The target is QueD, an archaeal 6-carboxytetrahydropterin synthase, and the binder is a 75-residue minibinder. Nothing here has been made or tested: the structures and the binding effects are all computed.

Target sequence: MFAMREFQFSSAASLDLDEKAMQGHNYELRVVVKGTPDDRGVILDTRIIERIVNREIIAKLDKKNLNEIIPNPTMERISVWIWNKLKPSVKELYEVRVWENRKKGTSVIYRDSG

Starting design: GPEIEWEFNPNDPEPVVSVAAAIFNLFKEKGKDPPSSFSLEDLKNPKKALDFIKKYADDVTPSGKNRLRVRLILD

In silico complex, binder last:
């Protein structure tokens, strides 16, 4: 059984070692948890997921310069950083998925099923 | 164990080159030299980058129209 919530944040980043141009990026984030639902069919209250992600991820990345937080902030490194920030508080964490420009359909998924 | 997966348009050279470079750098972070049959310069060429992805990723499958799913196990 899986449950998920999606979030958005916008940040400045320079993403290429060969280019130093700082650009604004719009990211979408999907957080997926896996577990056994309780008697009400709930794995984890989604309000708890939203509170933790807003505090640990959105508040720290939105409207920020990612290069000051995540060295060489590729989508891969952003995904791992998010995973490492959430996993201590969200034991059911299964997957972090990040898109930059969802219209183009490119995404990076970090997953650990244990 | 941990894994990373990409989904992208394989006909778009930008993500193809970027994903190939990411895989190459992940091998380097594990303290392994990348395979000698490919150089980082080779990976700037989208056809060679796609060949690298297909050879060294743990799974490469179509995931829809103009979409490729690429998976790498990290341990």
């Amino acid at each position: 059984m899986f449950a998920m919530r999606e979030f958005q944040f916008s940040s400045a980043a320079s993403l290429d070692l060969d280019e130093k141009a700082m650009q604004g990026h719009n990211y979408e984030l999907r957080v997926v948890v896996k577990g056994t639902p309780d008697d009400r069919g709930v794995i984890l209250d989604t309000r708890i997921i939203e509170r933790i992600v807003n505090r640990e991820i959105i508040a720290k990345l939105d409207k920020k310069n990612l290069n000051e937080i995540i060295p060489n902030p590729t989508m891969e490194r952003i995904s791992v950083w998010i995973w490492n920030k959430l996993k201590p508080s969200v034991k059911e964490l299964y997957e972090v998925r990040v898109w930059e420009n969802r219209k183009k359909g490119t995404s990076v998924i970090y997953r650990d099923s244990g | 164990g941990p894994e990373i997966e990409w989904e992208f348009n394989p006909n778009d050279p930008e993500p193809v080159v970027s994903v190939a470079a990411a895989i190459f750098n992940l091998f380097k972070e594990k303290g392994k030299d990348p395979p000698s049959s490919f150089s980082l310069e080779d990976l700037k060429n989208p056809k060679k980058a796609l060949d690298f992805i297909k050879k060294y990723a743990d799974d490469v499958t179509p995931s829809g129209k103009n979409r490729l799913r690429v998976r790498l196990i990290l341990d």

The binder lays its first strand alongside a target strand, with Glu3, Glu5 and Glu7 making backbone hydrogen bonds to the target's Arg111, Ile109 and Ser107. The same glutamates form salt bridges, the first two with Arg111 and the third with Arg97. The binder's Ile4, Trp6 and Ala22 rest against Glu76 on a target helix. Each mutant is built on, and compared with, the best design so far, called the baseline.

For the Glu7→His mutant, which way does predicted binding move?

Result: Sharply downward. Histidine is mostly neutral and cannot be expected to replace the salt bridge to the target's Arg97. That loss may contribute, but no reliable pose emerges to confirm it.

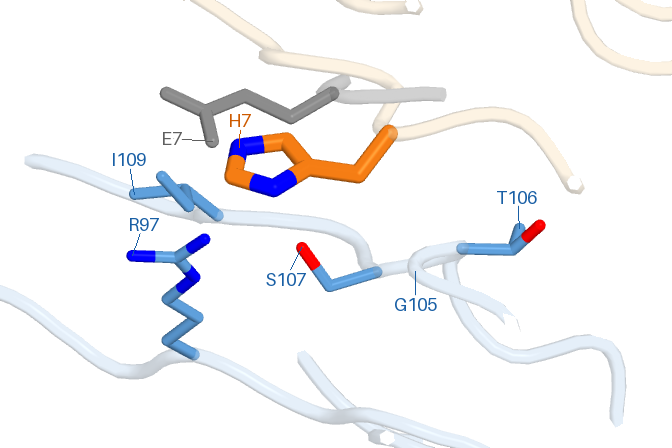
Glu7→His near the target's Arg97, Ser107 and Ile109, with the old side chain in gray, the new one in orange and target residues in blue. Here and below, any dashes link polar atoms that lie close in one sampled model; the text counts only contacts that most of the models share.

Does Phe8→Leu/Leu74→Tyr hurt predicted binding?

Result: Yes, badly. The binder's Phe8, on the first strand, lies against the target's Thr106, and Leu74, in a loop, against Tyr110. One side chain shrinks and the other grows, and with no dependable pose, neither can be singled out.

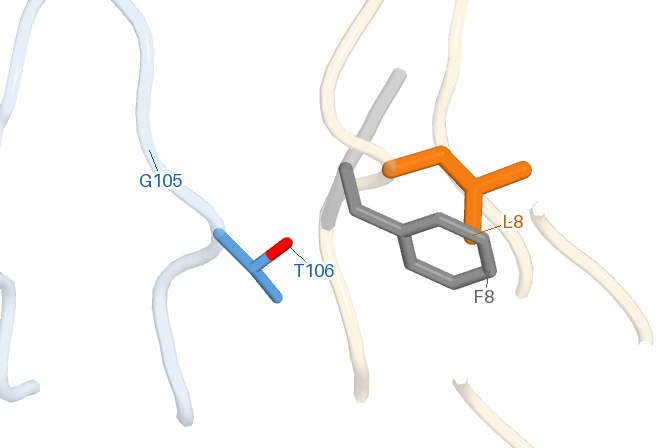
Phe8→Leu beside the target's Gly105 and Thr106.

If the binder carried Glu5→Pro/Ala22→Leu, would its predicted binding get stronger?

Result: No, it would weaken greatly, leaving no trustworthy pose. Proline lacks both the backbone NH for pairing with the target's Ile109 and the charge for Arg111. Leucine, on the binder's first helix, might also crowd Glu76. Either could be responsible.

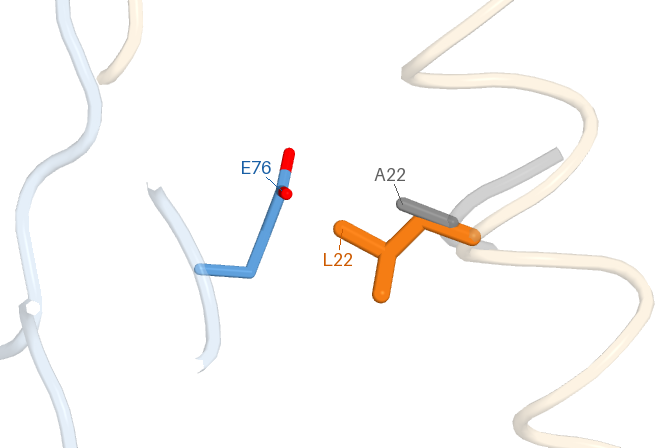
Ala22→Leu by the target's Glu76, with the mutant laid onto the baseline's pose.

In which direction does Leu74→Ala shift predicted binding?

Result: Steeply down, and the docking becomes uncertain. Alanine probably cannot reach the target's Tyr110 as leucine does, which suggests that this nonpolar contact helps seat the starting design.

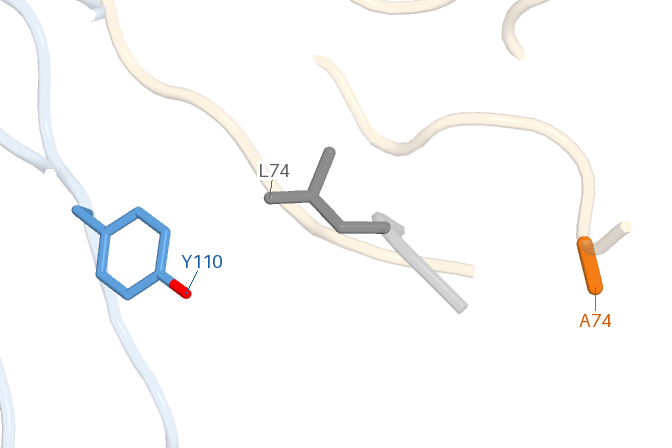
Leu74→Ala near the target's Tyr110, with the mutant superimposed on the baseline's pose.

Is Glu7→Arg harmful to predicted binding?

Result: Yes, very. A positive side chain replaces the acidic partner of the target's Arg97. Repulsion is a plausible cause, though the mutant has no credible pose in which to check it.

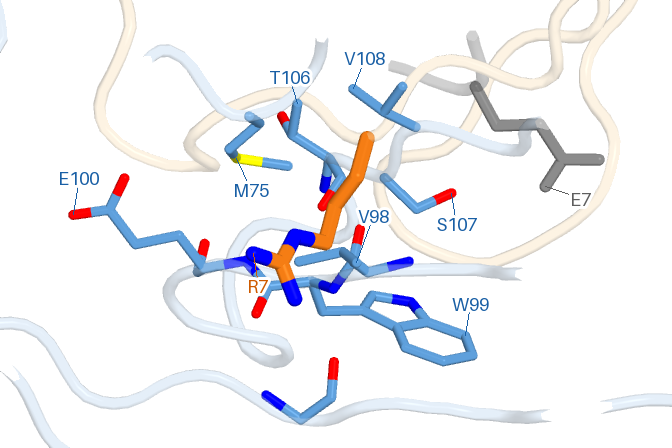
Glu7→Arg with the target's Trp99, Glu100, Thr106 and Ser107, the mutant laid onto the baseline's pose.

Would Glu29→Tyr strengthen predicted binding?

Result: No, it would become much weaker. On the binder's first helix, Glu29 forms a salt bridge with the target's Arg77, whereas tyrosine only leans on Arg77 and Val80. The binder's Pro2 gains contact with Tyr110, but its Arg67 loses a hydrogen bond to Gly105. The added packing seems a poor trade for these polar interactions.

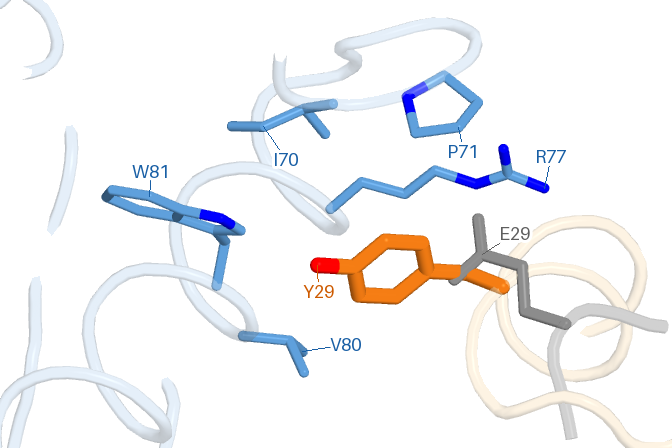
Glu29→Tyr near the target's Arg77, Val80 and Trp81, with the old binder laid onto the new pose.

What does Pro15→Ala do to predicted binding?

Result: It improves, and this mutant becomes the baseline. Both residues only graze the target's Thr106, while the binder's Pro2 picks up Tyr110. Alanine may suit the first helix better and subtly adjust the fit, since the local contact explains little.

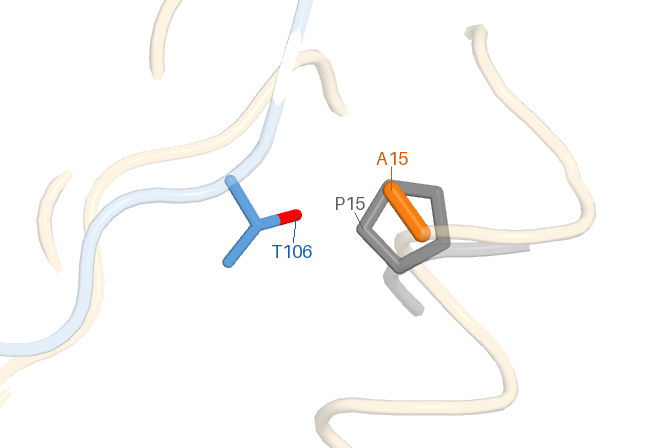
Pro15→Ala near the target's Thr106.

Does Ile4→Val hurt predicted binding?

Result: Yes, it does. From the first strand, isoleucine presses against the target's Glu76 and Val108. Valine, one carbon smaller, merely brushes Val108, Ile109 and Tyr110, apparently leaving the space between target helix and strand underfilled.

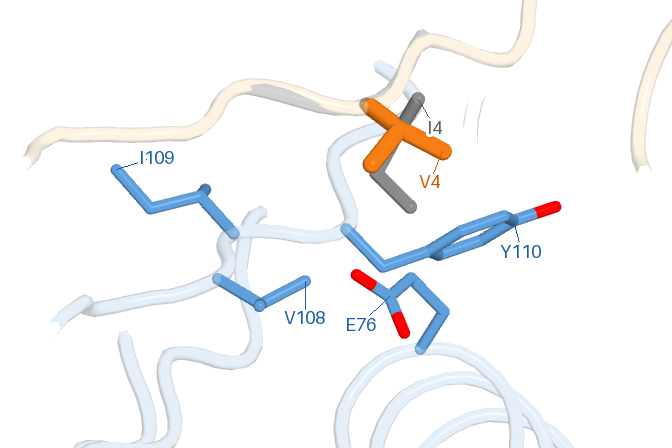
Ile4→Val among the target's Glu76, Val108, Ile109 and Tyr110.

If the binder carried Pro2→Trp, would it be expected to bind more tightly?

Result: No, far less tightly. Tryptophan keeps proline's contacts with the target's Tyr110 and Asp112, reaches Trp83 and makes a backbone hydrogen bond to Ser113, which the binder's Gly1 and Glu3 also engage. These gains do not explain the drop, though losing proline's rigidity at the start of the strand might.

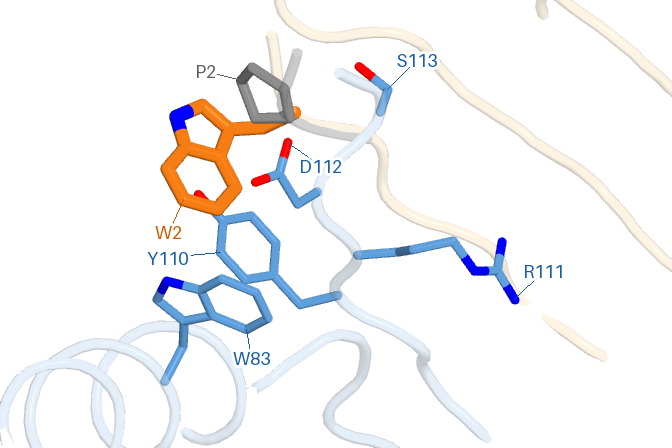
Pro2→Trp with the target's Trp83, Tyr110, Asp112 and Ser113.

For the Glu7→His/Phe27→Leu mutant, which way does predicted binding go?

Result: Upward, and both mutations join the baseline. His7 keeps the backbone hydrogen bond to the target's Ser107 but gives up the Arg97 salt bridge, so that bridge is evidently dispensable here. Position 27, on the first helix, has no lasting target contact with either residue. Glu7→His fared very poorly in the starting design, so the company of Ala15, Leu27 or both seems to matter. Neither new mutation can be credited alone.

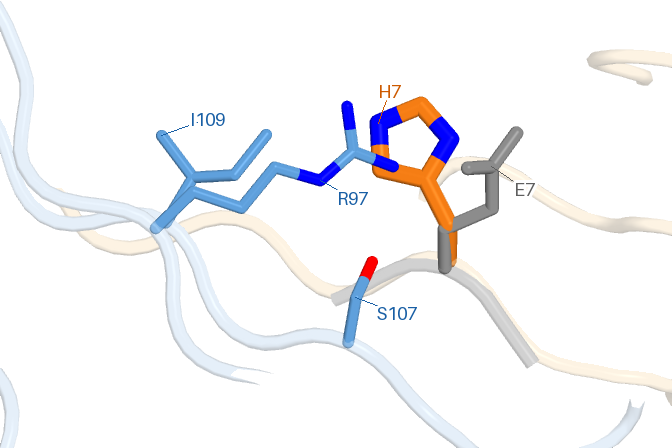
Glu7→His beside the target's Arg97, Ser107 and Ile109.

Does Glu3→Lys/Phe8→Asp damage predicted binding?

Result: Yes, severely, and no convincing pose remains. Lysine puts a positive charge where Glu3 pairs with the target's Arg111, and aspartate removes the ring that covers Thr106. Both look costly, but their effects cannot be separated.

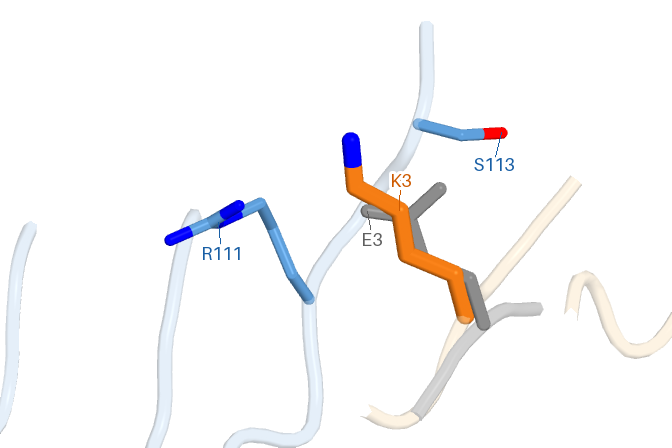
Glu3→Lys near the target's Arg111 and Ser113.

With Ile4→Phe, would predicted binding get stronger?

Result: Yes, it would, and Phe4 is carried forward. The ring keeps contact with the target's Glu76 and trades Val108 for Val80 and Tyr110. The binder's Trp6 takes up Val108, and its Glu14 gains a salt bridge to Lys104, although its Arg67 sits near the like-charged Arg97. Together with the valine result, this suggests that the site rewards a larger hydrophobic side chain.

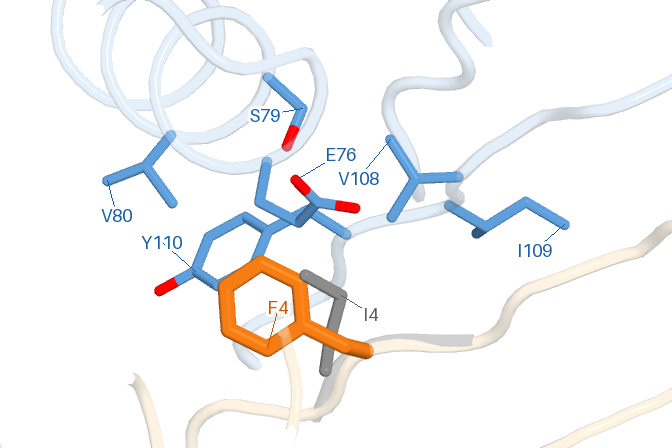
Ile4→Phe among the target's Glu76, Val80, Val108 and Tyr110.

Which way does Arg67→Met move predicted binding?

Result: Neither way, and the baseline stays. On the binder's third strand, Arg67 hydrogen-bonds to the backbone of the target's Gly105 but lies close to positive Arg97. Methionine simply rests on Gly105, so the lost bond and the relieved repulsion may cancel.

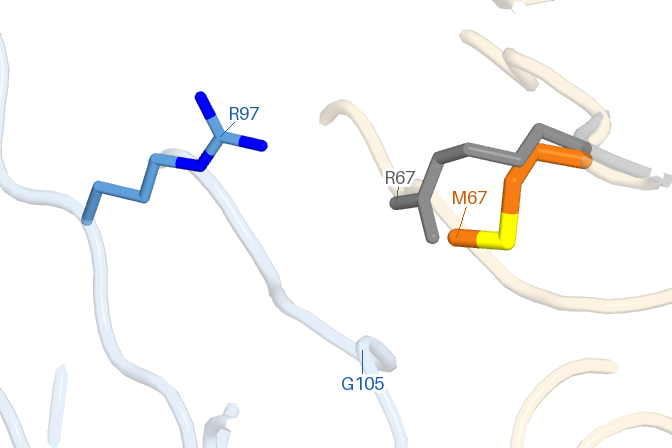
Arg67→Met near the target's Arg97 and Gly105.

Does Asn66→Gly hurt predicted binding?

Result: No, it is essentially unchanged, and Asn66 stays. Neither residue in this binder loop holds on to the target. The neighboring Arg67 is no longer close to the target's Arg97, with no evident benefit.

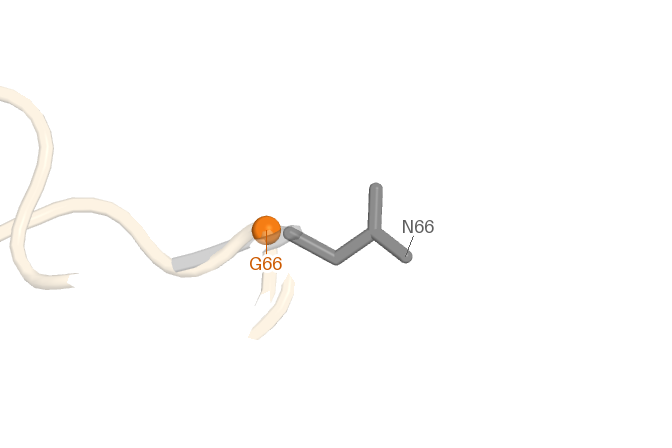
Lone view of Asn66→Gly, with no target residue close enough to draw.

If the binder carried Lys54→Arg, would predicted binding improve?

Result: No, it would stay about the same, so the mutation is not kept. This swap on the binder's third helix preserves the charge, and neither side chain engages the target.

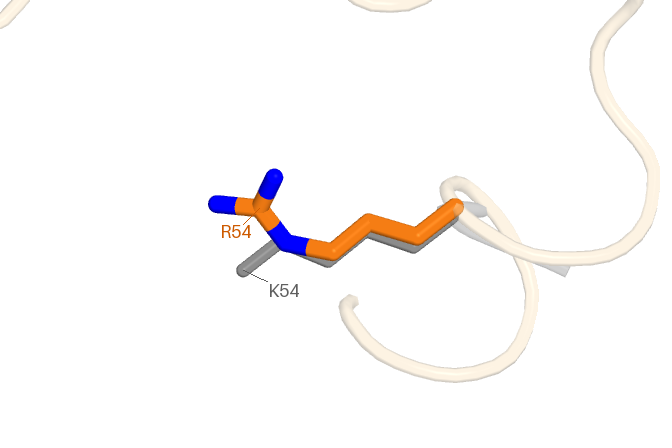
Lys54→Arg, with no target residue near enough to show.

For the Trp6→Ser mutant, where does predicted binding head?

Result: Far downward, with no reliable pose. From the middle of the first strand, Trp6 hydrogen-bonds to the target's Glu76 and packs against both Glu76 and Val108. Serine is probably too short to do either job.

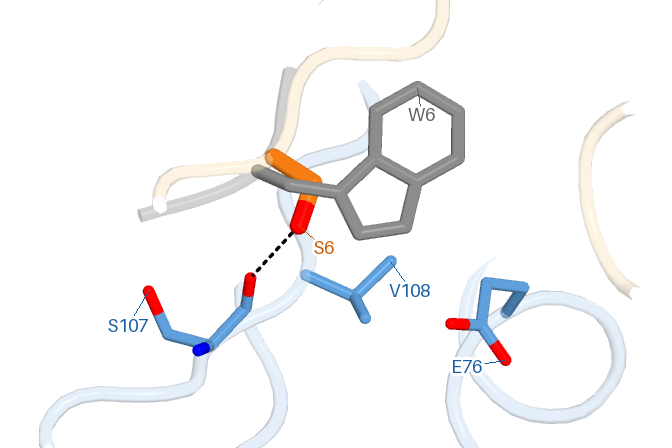
Trp6→Ser by the target's Glu76, Ser107 and Val108.

Is Asn45→Asp bad for predicted binding?

Result: No, it makes little difference, and the baseline is retained. The new negative charge sits in a binder loop that makes no persistent target contact before or after.

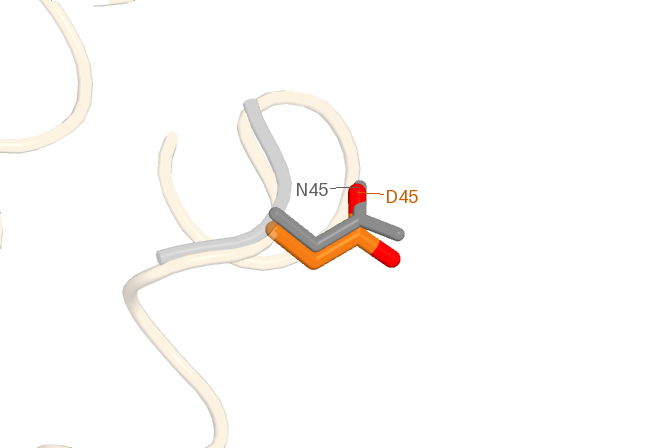
Asn45→Asp, with no target residue in drawing range.

Would Lys30→Gln tighten predicted binding?

Result: No, it would remain much as it is, and Lys30 stays. Although next to Glu29 on the binder's first helix, this position has no stable target contact as lysine or glutamine, which may be why its charge matters little.

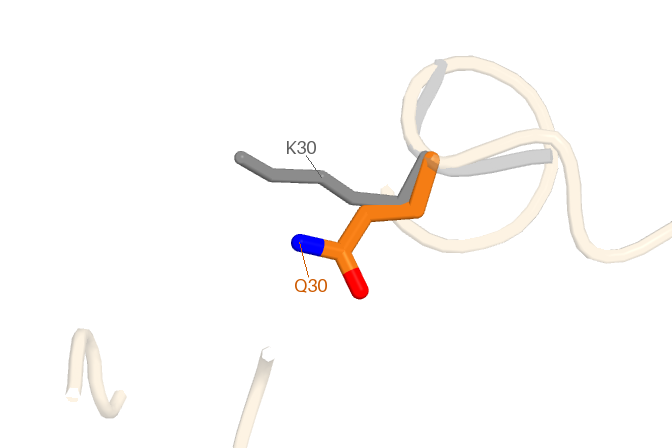
Lys30→Gln, with no target residue close enough to appear.

The best design overall carries Ile4→Phe/Glu7→His/Pro15→Ala/Phe27→Leu. It is predicted to bind far better than the starting design, and its modelled interface is well defined.

Final design: GPEFEWHFNPNDPEAVVSVAAAIFNLLKEKGKDPPSSFSLEDLKNPKKALDFIKKYADDVTPSGKNRLRVRLILD

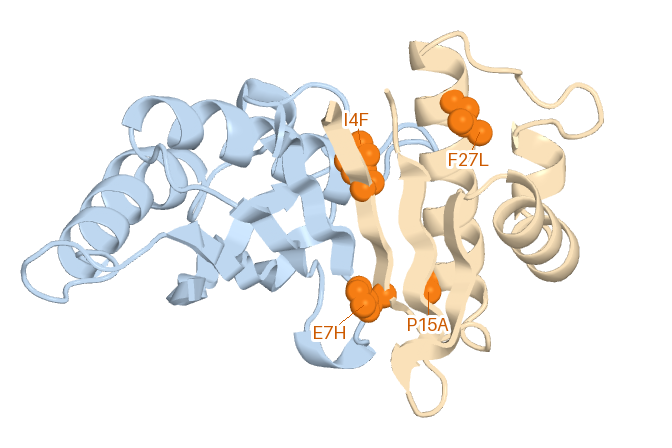
The whole final complex, with the target in pale blue, the binder in pale orange and the side chains that differ from the start as orange spheres.

For this target, the predictions favor a binder strand that pairs through positions 3, 5 and 7 with the backbone of the target's Arg111, Ile109 and Ser107. They favor large aromatics facing the target helix: Phe4 against Glu76, Val80 and Tyr110, and Trp6 against Val108 with a hydrogen bond to Glu76. Pro2 and Phe8 pack at the two ends of the strand. Acidic side chains meet the target's positive ones, with Glu3 and Glu5 at Arg111, Glu29 at Arg77 and Glu14 at Lys104, though only Glu29 was changed on its own. Alanine is preferred to proline at binder position 15, and His7 is favored only alongside Ala15 and Leu27.

The predictions argue against shrinking binder positions 4, 6 or 74, and against tryptophan at 2, arginine at 7 or tyrosine at 29. Proline within the paired strand and a positive charge facing the target's Arg111 also look risky, though each was tried only with a second mutation. The swaps tried at binder positions 30, 45, 54, 66 and 67 leave predicted binding about where it was.